Mutational analysis of a minibinder against a bacterial stress-response A/B barrel protein

The starting design is a helical minibinder of 83 residues that has no reliably modelled position on its target, a bacterial stress-response A/B barrel domain-containing protein. All structures and binding effects described here are computed, not measured.

Target sequence: MIHNVYFWLKPDLSAEQRATFEAELQQLIKIDYLALAFAGKPADTEKRPVTDHSFSYSIVLKFKNMADHEFYQKDCPQHKRFVDTCKTFWERVVVYDTAALA

Starting binder sequence: QSVFERYEDAFREVFEEARGREVSDEEFERFLRRVERALRREGLEHKKREGLFYGLQYARSKGLISDEEFHRLLRRLRARLSR

The predicted pose of the binder on its target:
């Protein structure tokens, strides 16, 4: 399953606070039981009615199974560190959890 | 970066004896006590939950316990911590 998260950071963050958020994302995607991990910013693609470049950062995490997703959400110390360090930096978060069609 | 990295050898020691078989109740209790002792020495008793989950994931990541044993012990740990 794919866990995809979009973050909208508070507009008044300093450059140092944004750098901290990016550094914490880099640590988060190093979690070794993730099947895939990616973090980034809005890509420089064409503005279209269906394109939403308004987010600040996004992560894409693939879990092998639902049990690992549950561990990530409830018990994973690396995830807890990220949330504890960074939760005051965002004003909005949207989560898309996607199961494979097969 | 994690305070728990300093105790990885101790986590390895606890689970090394169980490699290839089910972790016994005594081995699990020894793991709990080692995490608690290590954190107390650092004045970090409030991080006990985090330290326990770190130790289990460390054991899985090093192949000391299987994915199946990891999830079995995780369920037991969750039950213990929720009372």
């Amino acid at each position: 399953m794919i866990h995809n998260v979009y973050f909208w950071l508070k507009p008044d963050l300093s450059a140092e606070q944004r750098a901290t958020f990016e550094a914490e994302l880099q640590q988060l995607i190093k979690i070794d039981y993730l099947a895939l991990a990616f973090a980034g910013k809005p890509a420089d693609t064409e503005k279209r009615p269906v394109t939403d470049h308004s987010f600040s950062y996004s992560i894409v995490l693939k879990f092998k199974n639902m049990a690992d997703h549950e561990f990530y959400q409830k018990d994973c110390p690396q995830h807890k560190r990220f949330v504890d360090t960074c939760k005051t930096f965002w004003e909005r978060v949207v989560v898309y959890d996607t199961a494979a069609l097969a | 970066q994690s305070v728990f990295e300093r105790y990885e050898d101790a986590f390895r020691e606890v689970f090394e004896e169980a490699r290839g078989r089910e972790v016994s109740d005594e081995e699990f209790e020894r793991f709990l006590r080692r995490v608690e002792r290590a954190l107390r020495r650092e004045g970090l008793e409030h991080k006990k939950r985090e330290g326990l989950f770190y130790g289990l994931q460390y054991a899985r990541s090093k192949g000391l316990i299987s994915d199946e044993e990891f999830h079995r012990l995780l369920r037991r740990l969750r039950a213990r911590l929720s009372r």

Each variant is built on, and compared with, the best design so far, called the template. Mutations always refer to the binder.

In the E26R/E42W/E50D variant, the predicted bond with the target is stronger than in the starting design. The binder now adopts a defined position, with Asp50 on its third helix lying against target Pro77 and Lys80 and forming a salt bridge to the lysine. Arg26 and Trp42, on the second helix, make no lasting contact. The contributions cannot be separated, and all three mutations enter the template.

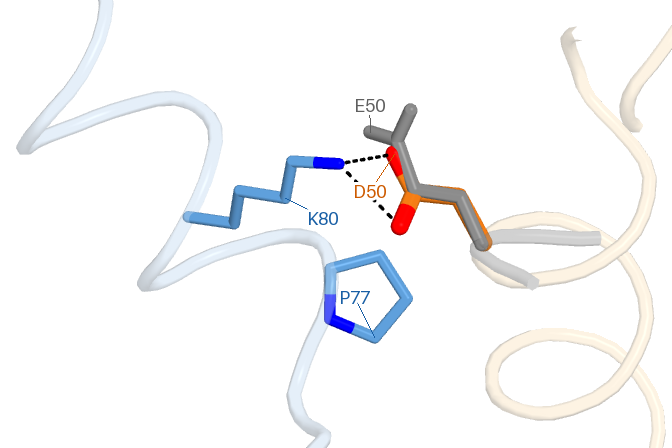
E50D beside target Pro77 and Lys80, with the old side chain in gray, the new one in orange and target residues in blue. Throughout, dashed lines are the polar contacts of just the one model drawn; the text follows the consensus of the predictions, so the two can differ.

Per the model, W42Y/K48Y/F53I probably lowers affinity for the target. The binder's placement becomes uncertain. Of the replaced residues, only Phe53 touches the target consistently in the template, resting on Phe71, Asp75 and Pro77. Losing its ring is a plausible cause, though this variant does not isolate it. The template is unchanged.

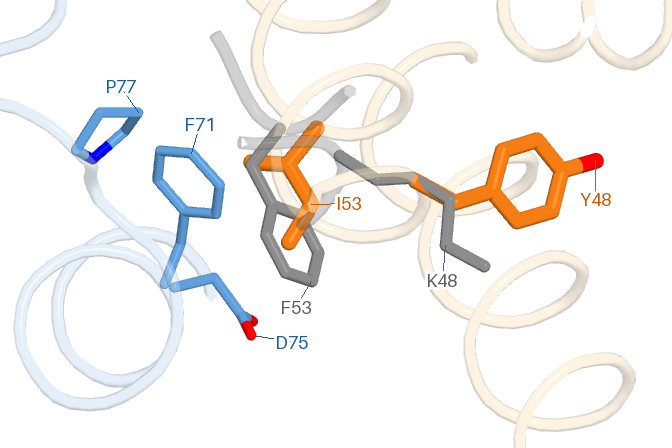
F53I and K48Y, shown with target Phe71, Asp75 and Pro77.

R78K, compared with the template, is predicted to reduce affinity sharply. Arg78, on the binder's fourth helix, forms salt bridges with target Glu70 and Asp75, whereas the lysine variant has no dependable binding position. Because the charge is conserved, the loss suggests a need for arginine's reach and its broad, hydrogen-bonding guanidinium group. Arg78 stays.

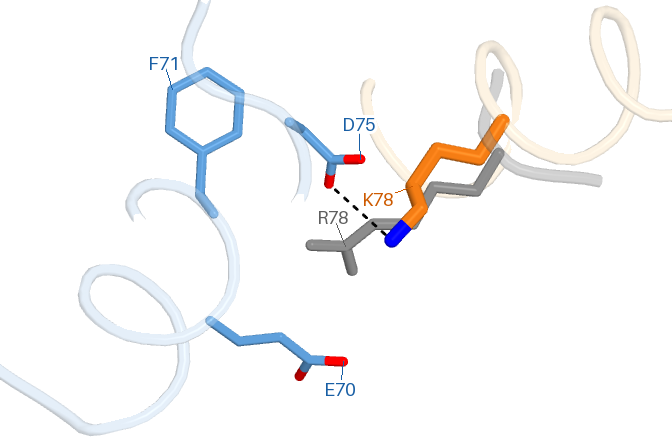
R78K, shown with target Glu70, Phe71 and Asp75.

If F53I goes ahead alone, the template is expected to remain the better binder. The aromatic contact with target Phe71, Asp75 and Pro77 is removed, and the model no longer settles on an arrangement. In this background, the smaller, branched isoleucine apparently cannot replace the ring, and the mutation is not kept.

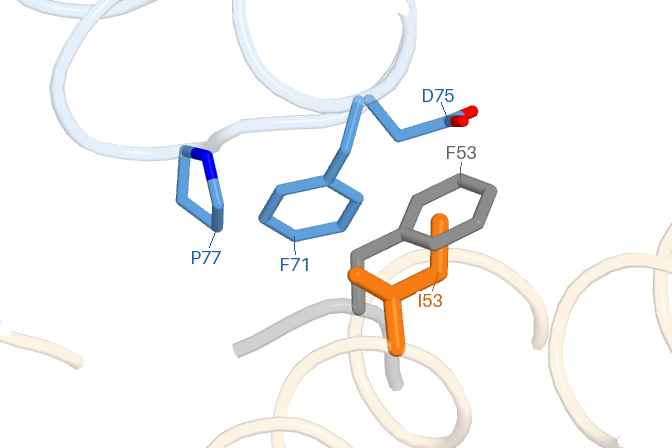
F53I, shown with target Phe71, Asp75 and Pro77.

For the binder carrying R19M/L39A/F53I, the modelled association is favored over the template. Ile53 sits against target Phe71 and Pro77 but not Asp75. The binder's second helix now engages, with Arg41 making backbone hydrogen bonds to target Gln27 and Arg81, and Trp42 meeting Gln27. Binder Gln57 loses its contact with Phe71, and Arg78 its bridge to Glu70.

Neither position 19 nor position 39 holds a contact before or after. Since F53I alone is unfavorable, R19M, L39A or both presumably help indirectly, perhaps by changing how the helices fit together. This variant becomes the template.

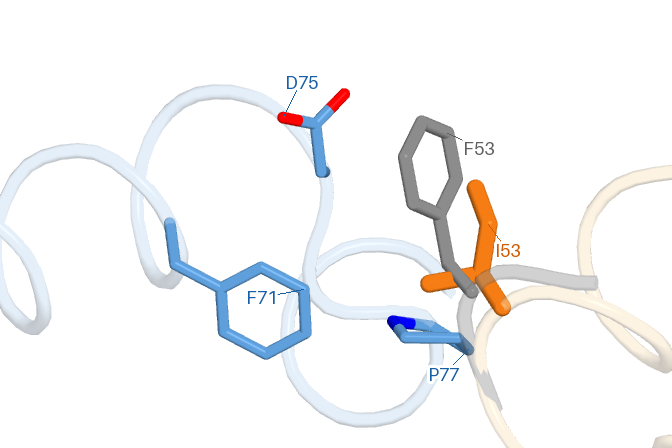
F53I, shown with target Phe71, Asp75 and Pro77.

Upon R49N/Y54T/Q57L, the complex is predicted to form far less readily. All three sites lie on the binder's third helix. Asn49 lacks the salt bridge of Arg49 to target Asp75, and Thr54 only grazes Pro77 where Tyr54 leans on Gln78. Leu57 keeps the contact with Tyr33 and adds Phe71 and Pro77, but cannot make the glutamine's hydrogen bond to Gln78. The backbone bonds of binder Arg41 also vanish. The added nonpolar contact does not appear to offset these losses, and the variant is discarded.

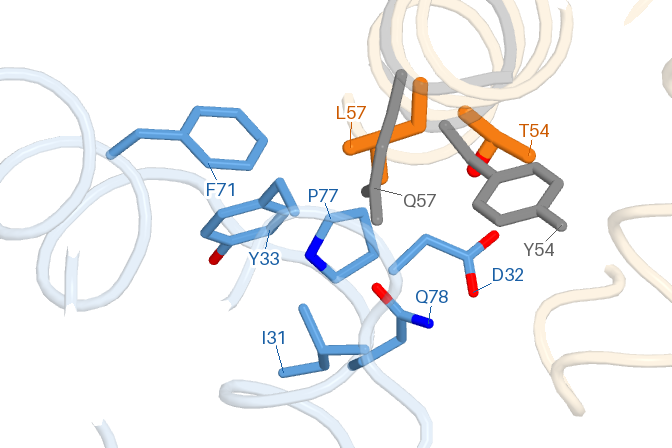
Q57L and Y54T, shown with target residues including Tyr33, Phe71, Pro77 and Gln78.

In the E36K variant, the computed bond with the target is weaker than in the template. Neither side chain at this second-helix site contacts the target persistently, although binder Arg41 loses its backbone bond to target Gln27. The charge reversal may disturb an already arginine-rich helix, but the contacts establish no cause. Glu36 is retained.

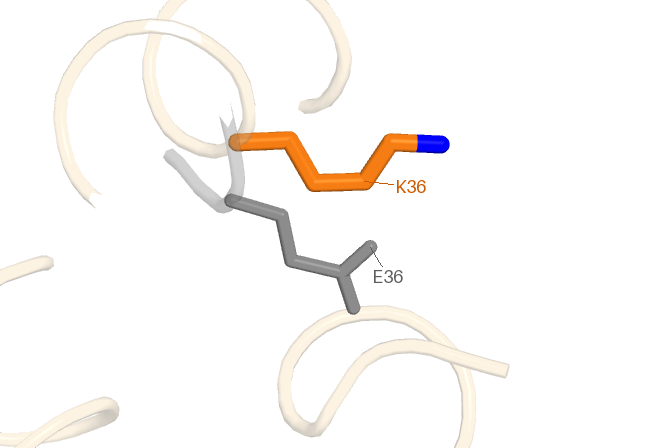
E36K, with no target residue close enough to be drawn.

Per the model, D50Y probably lowers affinity by a wide margin. Asp50 touches target Pro77 and pairs with Lys80, while the tyrosine variant cannot be placed with confidence. A bulky neutral ring seems poorly suited to this spot beside a positive charge, and it is not adopted.

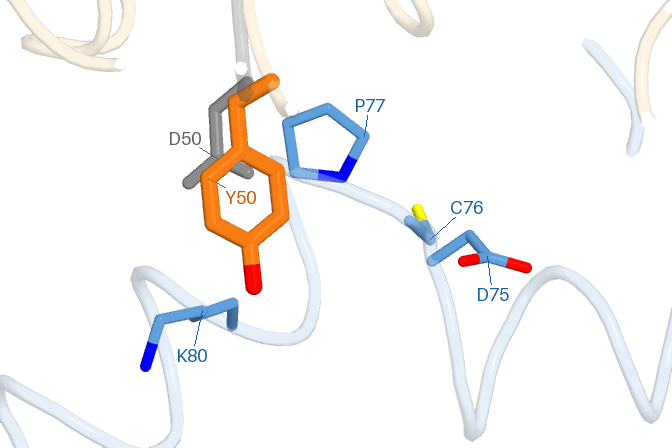
D50Y, shown with target Asp75, Cys76, Pro77 and Lys80.

W42Y, compared with the template, is predicted to reduce affinity greatly. In this template, Trp42 nestles among target Gln27, Leu28, Lys30, Ile31 and Gln78 and makes a backbone hydrogen bond to Arg81. With tyrosine, no clear binding position emerges. Its single ring probably covers too little of the surface that the larger indole spans, so Trp42 remains.

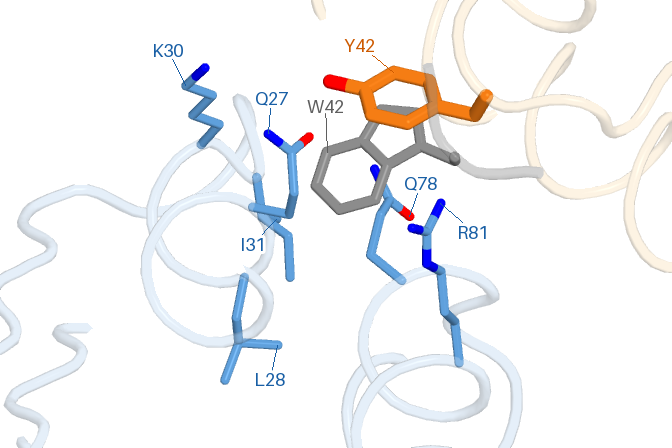
W42Y, shown with target Gln27, Leu28, Lys30, Ile31, Gln78 and Arg81.

If D50E goes ahead, the template is expected to be outperformed by a large margin. Glu50 lies against both target Pro77 and Lys80, although it lacks the aspartate's salt bridge, and binder Gln57 regains contact with Phe71. The extra methylene may improve the fit while keeping a negative charge near the lysine. This return to the starting residue is carried forward, and it suggests that the first variant owed its gain to E26R, E42W or both.

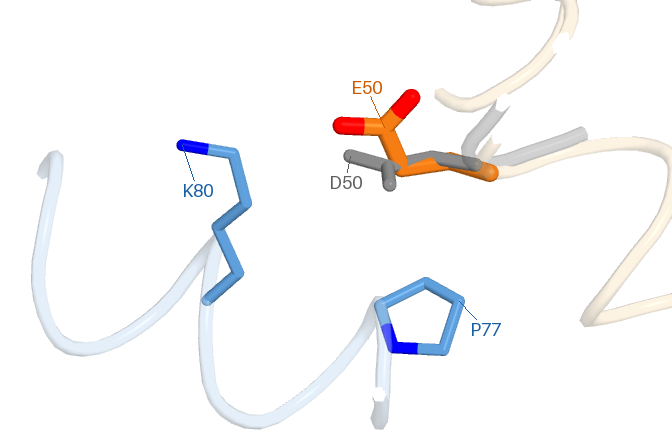
D50E, shown with target Pro77 and Lys80.

For the binder carrying E50L/H71F/R78W, the modelled association is strongly disfavored relative to the template. Its position on the target is unresolved. Hydrophobic residues replace Glu50, next to target Pro77 and Lys80; His71, which touches Ala67 and hydrogen-bonds to Asp68; and Arg78, which bridges to Asp75. These charged target sites probably need polar partners, though the penalty cannot be assigned to one mutation. None is kept.

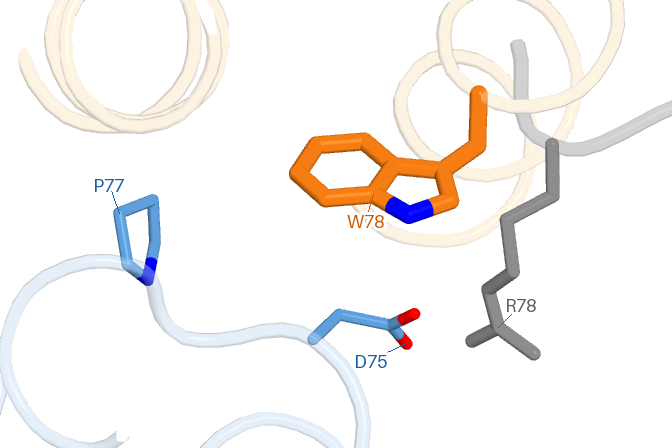
R78W near target Asp75 and Pro77, with the variant superimposed on the earlier design's pose.

Upon A10E, the complex is predicted to form more readily. Position 10, on the binder's first helix, makes no regular target contact with either residue, and the only interface change is that binder Arg60 parts from target Tyr33. The contacts therefore do not explain the gain. Glu10 joins the template.

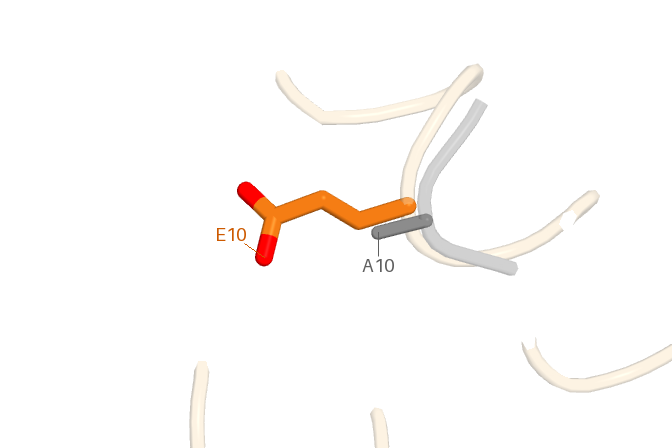
A10E, which has no target residue near enough to be shown.

In the R41Q variant, the computed bond with the target is about as strong as in the template. The backbone hydrogen bonds to target Gln27 and Arg81 persist, consistent with little dependence on the arginine side chain. Binder Gln57 loses its hydrogen bond to target Gln78 without evident cost. With no clear gain, Arg41 stays.

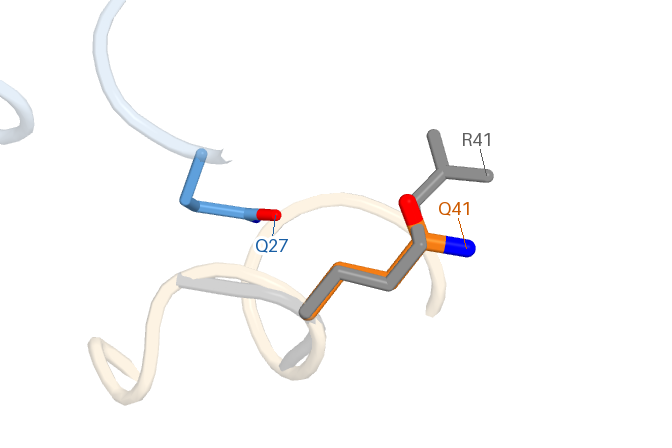
R41Q, shown with target Gln27.

Per the model, W42Q/R49K/L74V probably lowers affinity severely. Gln42 merely brushes target Gln27, Gln78 and Arg81, giving up the tryptophan's broad contact, and Lys49 does not maintain the salt bridge to Asp75. Val74, on the fourth helix, keeps the leucine's contact with Phe71 and adds Asp75. The backbone bonds of binder Arg41 and the bond from Gln57 to target Asp32 are also lost. The changes at 42 and 49 are the likelier causes, and the template stands.

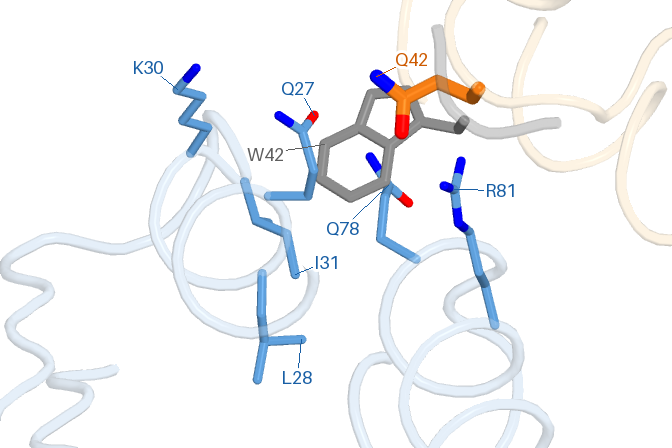
W42Q, shown with target Gln27, Leu28, Lys30, Ile31, Gln78 and Arg81.

Q57A, compared with the template, is predicted to reduce affinity. Gln57 hydrogen-bonds to target Asp32 and Gln78 while lying against Tyr33 and Phe71. Alanine retains only a faint contact with Phe71, and binder Trp42 loses touch with Lys30. This mixed polar and aromatic site appears to reward both the length and the amide of glutamine, which is retained.

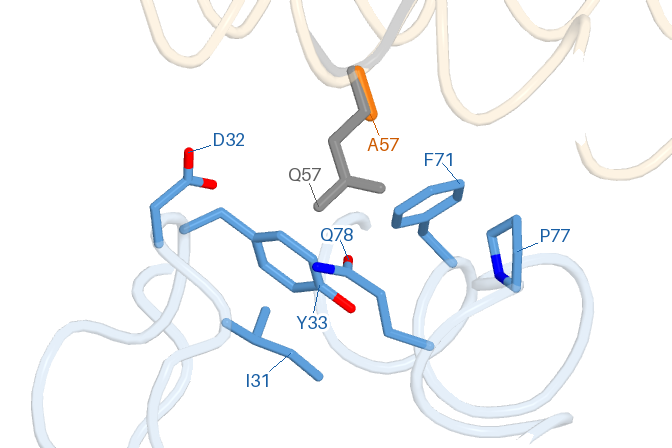
Q57A, shown with target residues including Asp32, Tyr33, Phe71 and Gln78.

If W42K/E50D/L64F goes ahead, the template is expected to be by far the better binder. The variant finds no convincing position. Lys42 removes the indole and brings a positive charge near target Lys30 and Arg81, and Asp50 reverses an earlier gain beside Pro77 and Lys80. Leu64 lies in a binder loop with no sustained target contact, so the effect of its replacement is unclear. The variant is set aside.

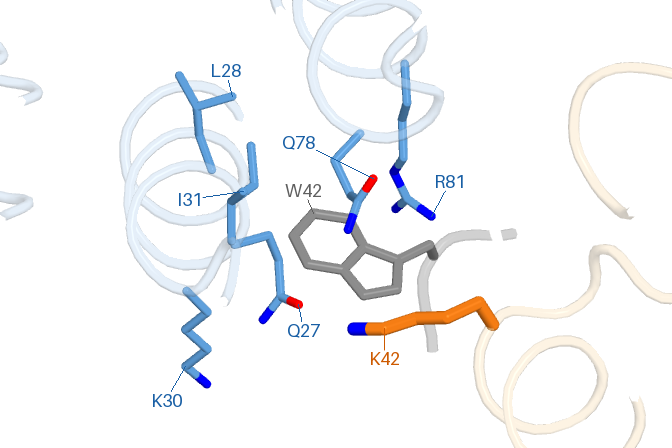
W42K, shown with target Gln27, Leu28, Lys30, Ile31, Gln78 and Arg81.

For the binder carrying R78Q, the modelled association is heavily disfavored relative to the template. The glutamine hydrogen-bonds to target Asp75 but cannot reproduce the arginine's salt bridge. Elsewhere, binder Arg60 meets target Tyr33, and Ser61 replaces Gln57 as the partner of Asp32. Together with R78K, this suggests that neither charge nor neutral hydrogen bonding is sufficient alone. Arg78 is kept.

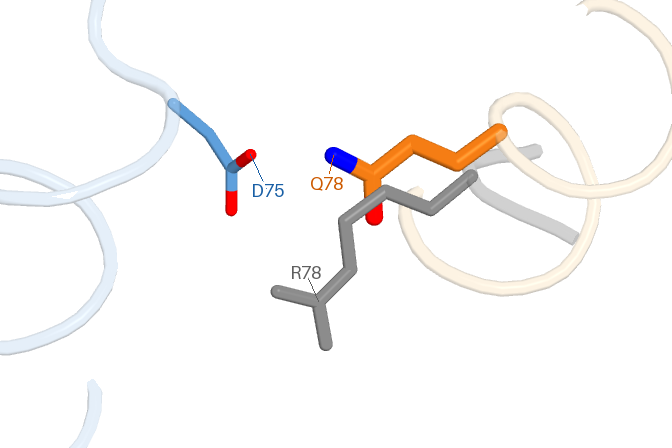
R78Q, shown with target Asp75.

Upon Q57Y/R60A/D67G, the complex is predicted to form much less readily. No well-defined arrangement remains. Tyr57 puts a bulky ring where glutamine bonds to target Asp32 and Gln78. R60A removes a salt bridge to Asp68, along with a like-charge approach to Lys64, and D67G removes a salt bridge to Lys64. Glycine may also loosen the binder's fourth helix. The individual effects are unknown, and the template is unchanged.

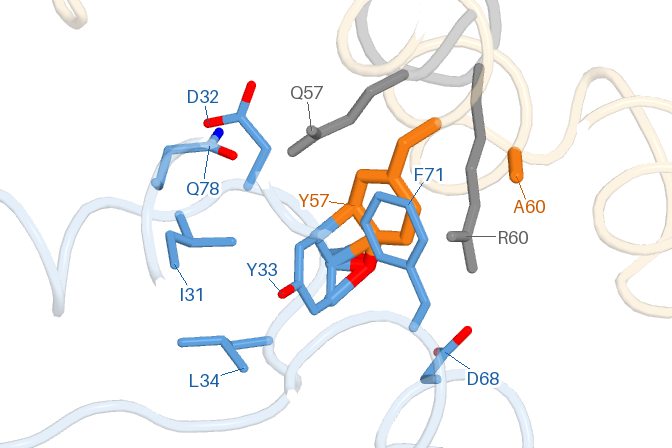
Q57Y and R60A, shown with target residues including Asp32, Tyr33, Asp68, Phe71 and Gln78.

In the F15Y/W42Y/Q57E variant, the predicted bond with the target is much weaker than in the template. Position 15, on the first helix, has no stable contact with either residue. Tyr42 keeps target Gln27, Gln78 and the backbone bond to Arg81 but misses Leu28, Lys30 and Ile31, and the backbone bonds of binder Arg41 disappear. Glu57 retains Tyr33, Phe71 and Gln78 but loses Asp32, which it would be expected to repel. The result agrees with W42Y alone, though the other mutations may contribute. The variant is not adopted.

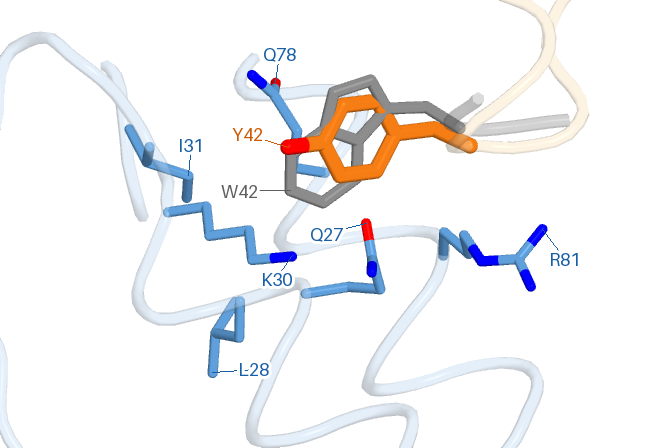
W42Y, shown with target Gln27, Leu28, Lys30, Ile31, Gln78 and Arg81.

The best design overall carries A10E/R19M/E26R/L39A/E42W/F53I. It is predicted to bind far better than the starting design, and its interface is modelled with confidence.

Final binder sequence: QSVFERYEDEFREVFEEAMGREVSDREFERFLRRVERAARRWGLEHKKREGLIYGLQYARSKGLISDEEFHRLLRRLRARLSR

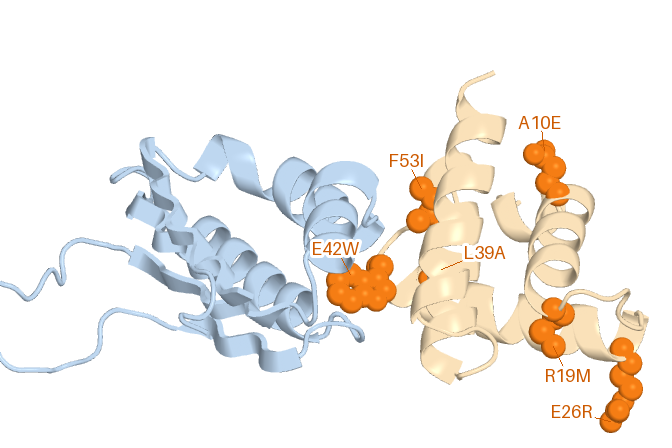
The whole final complex, with the target in pale blue, the binder in pale orange and side chains that differ from the start as orange spheres.

The predictions favor a binder that combines nonpolar contact with well-placed polar partners. Position 42 prefers tryptophan, which spans target Gln27, Leu28, Lys30, Ile31 and Gln78, while its neighbor at 41 supplies backbone bonds and tolerates glutamine. Target Phe71 is covered by binder Ile53, Phe70 and Leu74, and Pro77 by Leu44, Glu50 and Ile53, although isoleucine at 53 is favored only in the company of R19M/L39A. Position 50 does best with glutamate beside target Lys80, position 57 with glutamine between Asp32 and Gln78, and position 78 with arginine opposite Asp75.

Binder Arg49 also pairs with target Asp75, Tyr54 rests on Gln78, Arg60 and His71 engage Asp68, and Asp67 pairs with Lys64. These are worth preserving, though they are changed only in combinations. The predictions argue against smaller side chains at 42 and 57, hydrophobic replacements for the polar contacts, and the assumption that a swap preserving charge is harmless. They also favor attention to positions outside the interface, where glutamate is preferred at both 10 and 36.